Researcher: The target is a DUF1934 domain-containing protein from Eubacteriales. Its site consists mostly of beta strands and neighbouring loops.

Target sequence: MEQQVLLTIVSSQRFMSEEAEETKLVTEGIMQLTDERIEISYAETELTGLVGTRTSFCIEKDRVSLKRSGSVESVMTFMPGHEDHSLYDMGFGALMITIRTERIACDIGHNGGTLQVAYGIVIEDETAGFIEYRIDVKVK

Starting minibinder, 67 residues: SNANEPRYKKKLPKKVFKFFFEFFSKGNYSEKFYLKLRDASGFNKEEEKEAYGFYKGDLTYEKEQAQ

The predicted pose of the binder on its target:
């Protein structure tokens, strides 16, 4: 089932101990619901710095996947209590990047709702900061 | 006594470290994305040199730490 929705997307970034910086995007998007998953997708704008990118959140029983395609290509998967470790080649050696899922909360249904995803970025052994998305979904 | 400090931390200005926080937070580590984000960063010449040195693994940083 596919529905047009109004999305209010608040993205928050907190670098180290500094104050959080927030960006709010209100945009039209698409919600697709099946028995096992919810997918929310929308086009990014210059406000978020990701023009030419389509972003989707895919919500499943035990995980949320954040996919970007177009100008930026990426997939990030979040699961409660999970750390995702990756090695980035720096030319002279590898740098370990850890994405630590901090929180996932979802109450989206046929009539809309809210998704919250929060994660930390760890570079080698230092927490560099935290990212949070809060998405309000209003069905038209 | 032996110091166990992360080498990248000692040499990066805070603004450059913040740039890499943003860079890695998107889950795309490609040079194409690095350049796109750098062009939007508002770095001055010194900051750009520091970021590029870290991104490309400037051996000056490694030489001081590896020895």

Modeller: All structures and outcomes here are computed predictions, not measurements. Each variant is compared with the parent sequence, the best design so far, and only improvements carry forward.

Researcher: In the binder's first helix, Phe24 rests against target Tyr88, Leu95, Ile97 and Ile123. What does F24V do?

Modeller: It ranks about level. The binder shifts, Val24 meets target Ile97 and Ile121, and binder Tyr29 loses its backbone hydrogen bond to target Tyr88. A smaller hydrophobic residue apparently suffices.

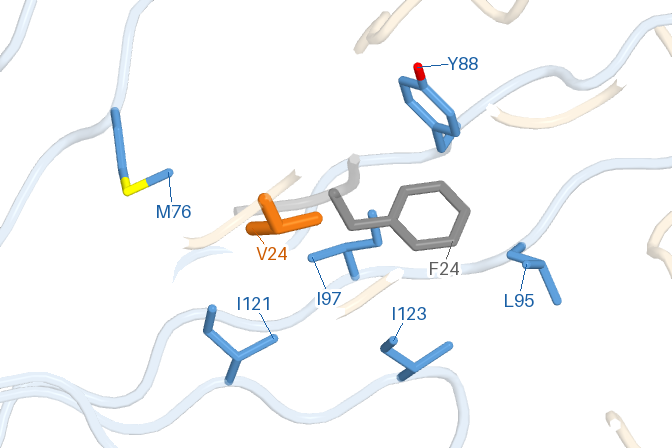
F24V, with the old side chain gray, the new one orange, and target residues including Tyr88, Ile97 and Ile121 blue. Throughout, dashed lines are the polar contacts of just the one model drawn; the description keeps to bonds found in a majority of the models.

Researcher: And F21L? Binder Phe21 lies among target Phe15, Ile121, Ala128, Gly129 and Ile131.

Modeller: Binding is far less likely, by the model, and no reliable placement emerges. Leucine probably cannot cover this hydrophobic strand surface as a flat ring does.

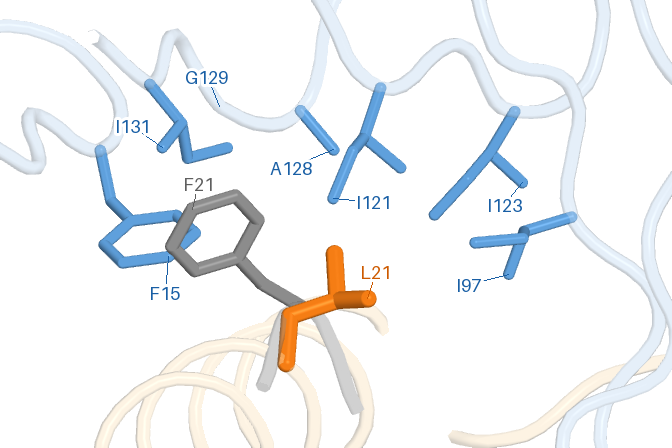
F21L with target Phe15, Ile121 and Ile131.

Researcher: Binder Lys18 touches target Phe15 and forms salt bridges with target Glu18 and Glu21. What about K18I?

Modeller: It ranks far lower, with its docking uncertain. Isoleucine offers hydrocarbon but no charge to pair with those glutamates, which may explain the drop.

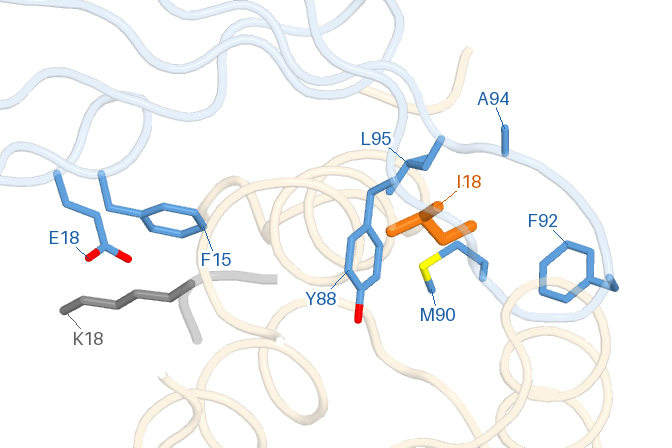
K18I overlaid on the parent pose, with target Phe15 and Glu18.

Researcher: Take Y8L, G27P and Y29F, all in binder loops. Tyr8 has no stable contact, Gly27 grazes target Ser74 and Met76, and Tyr29 leans on target Tyr88.

Modeller: This is a poorer predicted binder, with no dependable pose. Proline might restrict the loop, but the replacements cannot be judged separately.

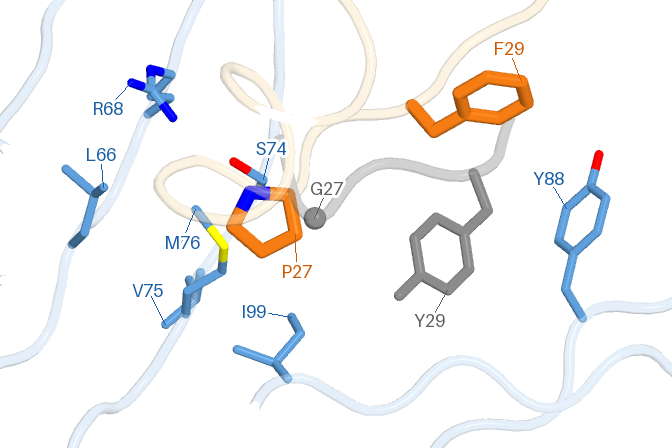
Y29F and G27P overlaid on the parent pose, with target Ser74, Met76 and Tyr88.

Researcher: What of F17L, F20Q and E22F? Binder Phe17 contacts target Phe15, Met16, Ile123, Glu126 and Ala128, while binder Phe20 and Glu22 brush target Ile123 and Gln13, respectively.

Modeller: The variant ranks much lower and cannot be placed confidently. Losing the binder's well-packed Phe17 ring is a plausible cause, though either other change could contribute.

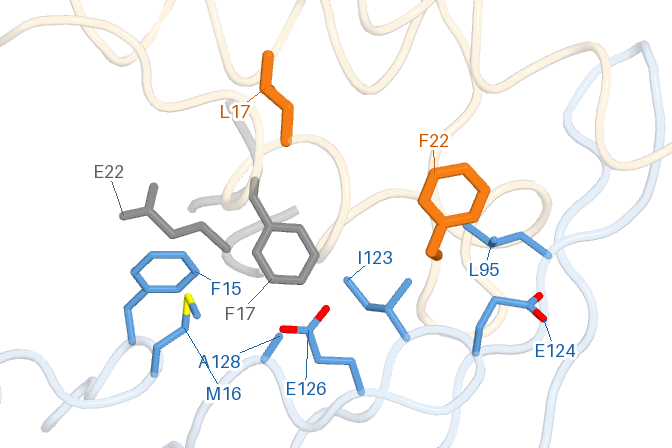
F17L and E22F overlaid on the parent pose, with target Phe15, Met16 and Ile123.

Researcher: And F20Y alone, at that light contact with target Ile123?

Modeller: The ranking holds steady. Tyrosine skims the same residue, so its hydroxyl seems to be tolerated without adding anything.

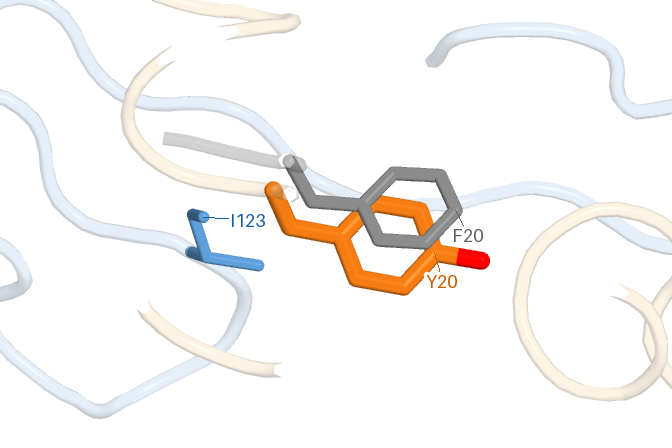
F20Y with target Ile123.

Researcher: How about K9E with F24N? Binder Lys9 touches target Glu126, and binder Phe24 meets the hydrophobic patch around target Ile97.

Modeller: By the model, this pair is much less likely to bind, and its position is unresolved. An acid beside glutamate and a polar amide against hydrophobic residues could each be costly.

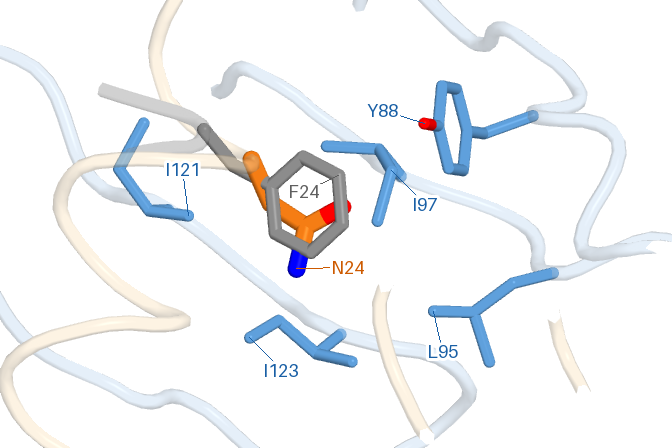
F24N overlaid on the parent pose, with target Tyr88, Leu95 and Ile97.

Researcher: Suppose F20Y comes with F21V, changing the rings beside target Ile123 and Phe15, respectively?

Modeller: That ranks lower, without a trustworthy pose. Since F20Y alone is neutral, Val21 is the likely cause: like leucine, it lacks phenylalanine's broad face.

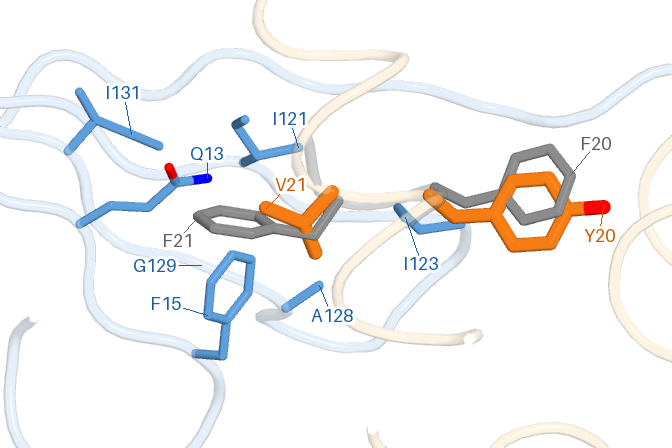
F21V and F20Y with target Phe15, Ile121 and Ile123.

Researcher: What if K18F replaces the binder lysine beside target Phe15, Glu18 and Glu21?

Modeller: The result is a far poorer predicted binder with no clear placement. Both branched and aromatic hydrophobes fare badly here, suggesting that the positive charge matters.

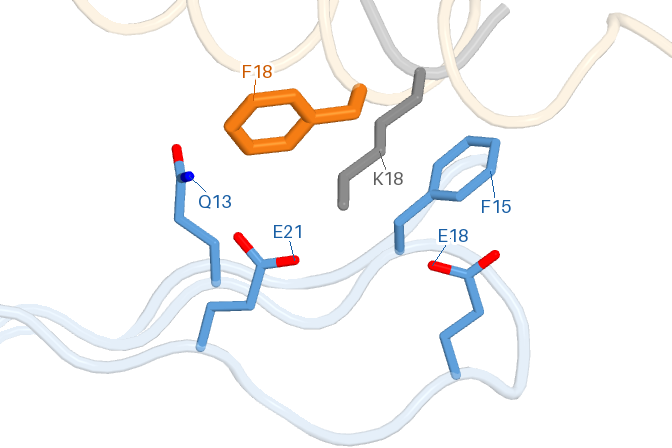
K18F overlaid on the parent pose, with target Phe15, Glu18 and Glu21.

Researcher: Consider E22N, G27T and K36H. Binder Glu22 just reaches target Gln13, Gly27 grazes target Ser74 and Met76, and Lys36, in the second helix, brushes target Val51 and Ser71.

Modeller: Together they rank lower, leaving the docking unclear. Such faint contacts do not explain the decline.

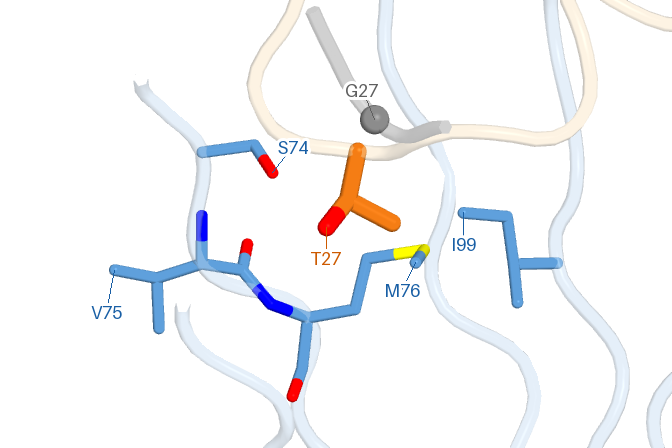
G27T overlaid on the parent pose, with target Ser74 and Met76.

Researcher: In the binder's third helix, Thr60 has no lasting target contact. What does T60K do?

Modeller: It ranks higher and enters the parent sequence. Lys60 makes no stable contact either, so the interface offers no evident reason.

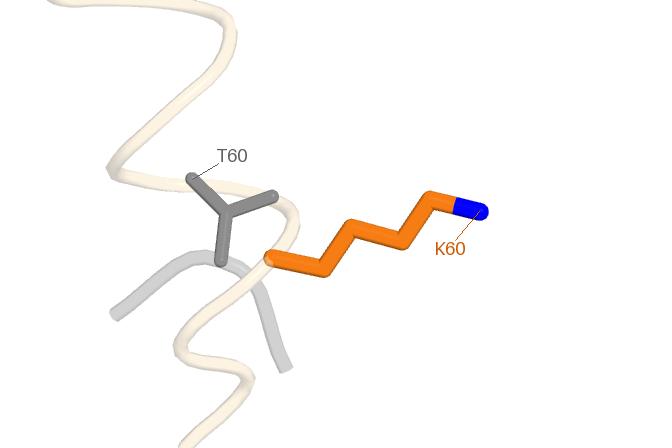
T60K, with the old binder overlaid on the new pose and no target residue close enough to draw.

Researcher: Glu50 and Asp58, on that same helix, also lack steady contacts. What about E50I with D58I?

Modeller: This is a far better predicted binder, and both replacements carry forward. The pose shifts, setting Ile50 against target Phe92 and Ile58 against target Tyr88. Binder Pro6 gains a backbone hydrogen bond with target Ala94, and binder Tyr8 meets target Met90 and Phe92. Some contacts go, including binder Lys18's bridge to target Glu21. Trading acids for hydrophobic residues probably lets this helix settle against the target's rings, though neither replacement is isolated.

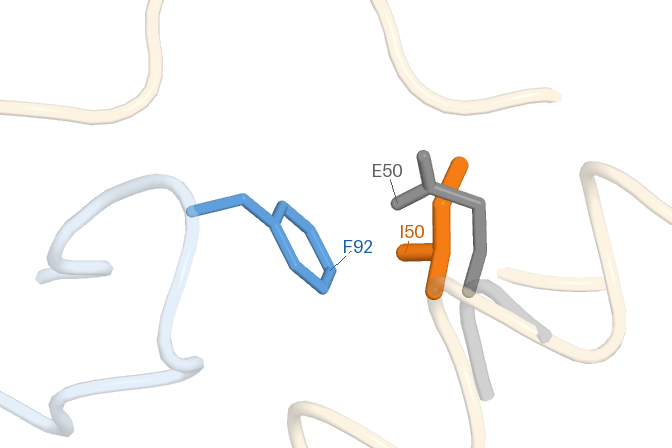
E50I with target Phe92, the old binder overlaid on the new pose.

Researcher: Now E5D, K49S and Y61I. Binder Glu5 touches target Gly91 and Gly93, Lys49 lies against target Phe92, and Tyr61 contacts target Tyr88 and hydrogen-bonds to target Ser86.

Modeller: Binding becomes far less likely, by the model. Asp5 and Ser49 lose steady contact, and Ile61 keeps only target Tyr88. Binder Pro6's backbone bond also disappears, as does binder Arg7's salt bridge with target Glu124. The shorter side chains may collectively lack the necessary reach.

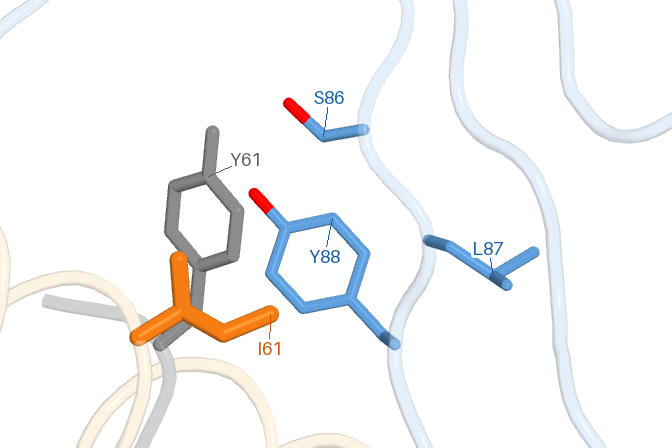
Y61I with target Ser86, Leu87 and Tyr88.

Researcher: What about F20I, F24L and I58V? Binder Phe20 now touches target Met90, Leu95 and Ile123; Phe24 touches target Met76, Tyr88, Ile97, Ile99 and Ile121; and Ile58 touches target Tyr88.

Modeller: The variant ranks higher and becomes the parent sequence. Ile20 keeps target Ile123, Leu24 keeps target Ile97 and Ile121, and Val58 keeps target Tyr88. Binder Leu12 gains target Leu95 and binder Phe54 gains target Tyr88 and Met90, although binder Lys14 loses target Phe15 and Glu18. Smaller hydrophobes may together let their neighbours approach more closely.

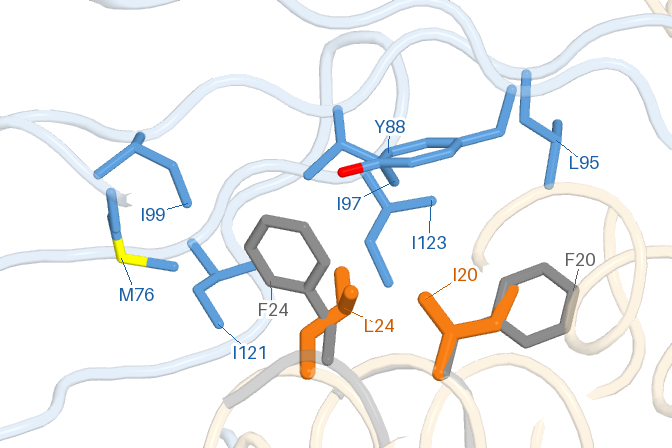
F24L and F20I with target Ile97, Ile121 and Ile123.

Researcher: Binder Glu5 sits against target Gly91, Gly93 and the similarly charged Asp89. How does E5N fare?

Modeller: It is about as likely to bind, by the model. Asn5 hydrogen-bonds to target Asp89 and still touches target Gly93, suggesting the charge repulsion costs little.

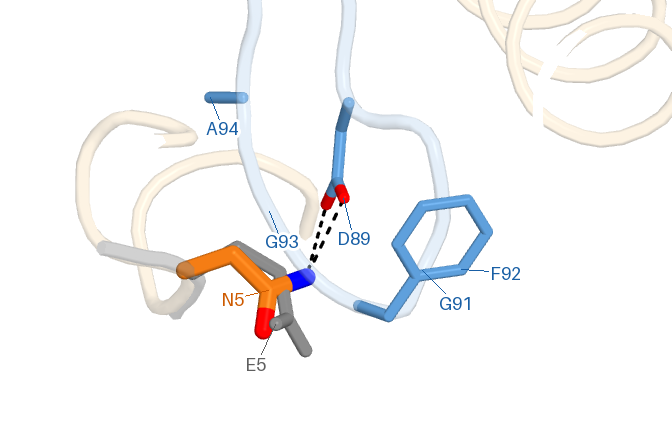
E5N with target Asp89, Gly91 and Gly93.

Researcher: And G53A? Binder Gly53, in the third helix, scarcely reaches target Asp89, Met90 and Phe92.

Modeller: Its rank is essentially unchanged. The added methyl rests on target Met90 and Phe92, apparently fitting without much benefit.

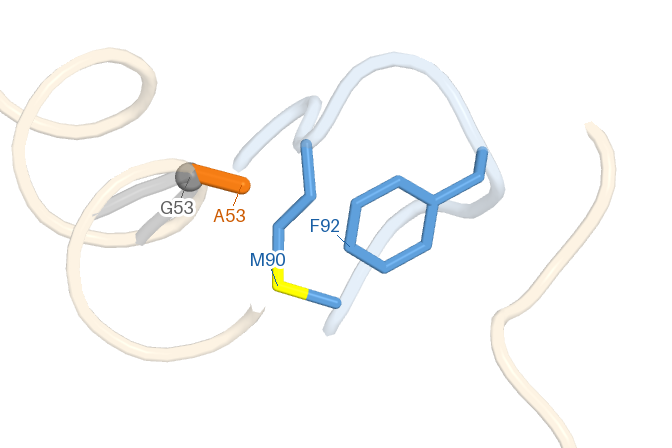
G53A with target Met90 and Phe92.

Researcher: Take E5L, Y8F and S25A. Binder Glu5 adjoins target Asp89, and Ser25 touches target Ile131. Binder Tyr8 contacts target Met90, Phe92, Gly93 and Leu95, with a backbone hydrogen bond to target Ala94.

Modeller: They give a comparable predicted binder. Leu5 meets target Asp89, Gly93 and Ala94, Phe8 preserves tyrosine's contacts, and Ala25 adds a backbone hydrogen bond to target Gln13. The two hydroxyls seem dispensable in this combination.

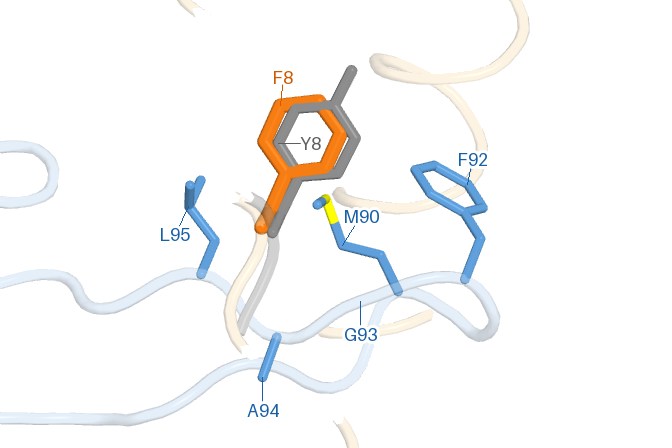
Y8F with target Met90, Phe92 and Leu95.

Researcher: What does P6A do, given binder Pro6's backbone bond with target Ala94?

Modeller: It ranks alongside the parent sequence. Ala6 retains the bond, though binder Glu5 leaves target Asp89. That backbone pairing presumably does not need proline's ring.

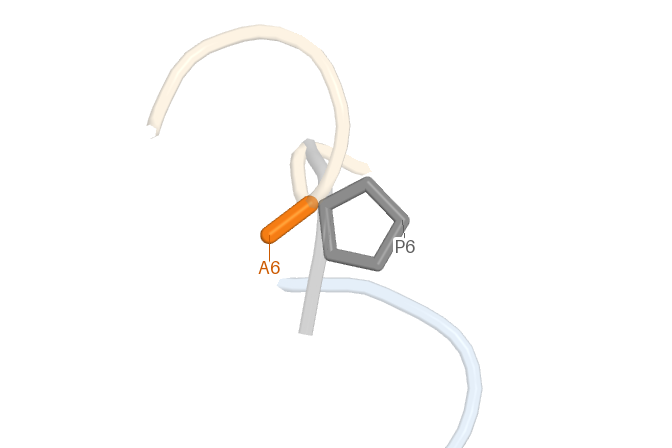
P6A, with no target residue close enough to draw.

Researcher: Which design ranks highest overall?

Modeller: The one carrying F20I, F24L, E50I, D58V and T60K. It is a far better predicted binder than the start, with a confidently modelled interface in which binder Lys60 now forms a salt bridge with target Asp89.

Final sequence: SNANEPRYKKKLPKKVFKFIFEFLSKGNYSEKFYLKLRDASGFNKEEEKIAYGFYKGVLKYEKEQAQ

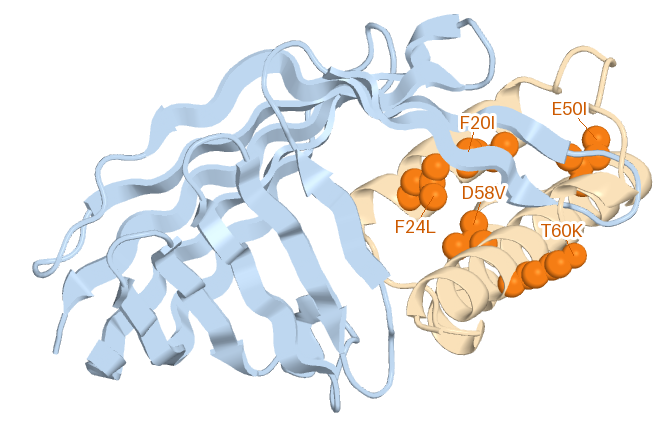
The final complex, with the target pale blue, the binder pale orange and side chains differing from the start as orange spheres.

Researcher: What does this target want from a binder?

Modeller: On the binder's first helix, the predictions favor phenylalanine at 21, and probably 17, against the surface around target Phe15, plus a positive residue at 18 for target Glu18. Medium-sized hydrophobes at 20 and 24 suit target Ile97, Ile121 and Ile123.

On the third helix, they favor hydrophobes at 50, 54 and 58 facing target Tyr88, Met90 and Phe92, and lysine at 60. Binder Lys49 and Tyr61 look worth keeping, though that evidence comes from combined replacements. The binder's opening loop adds backbone pairing with target Ala94 and a ring at 8.

The predictions argue against shrinking binder Phe21, making position 18 hydrophobic, or leaving acids at both 50 and 58, and, less certainly, against a polar residue at 24 or replacing binder Gly27.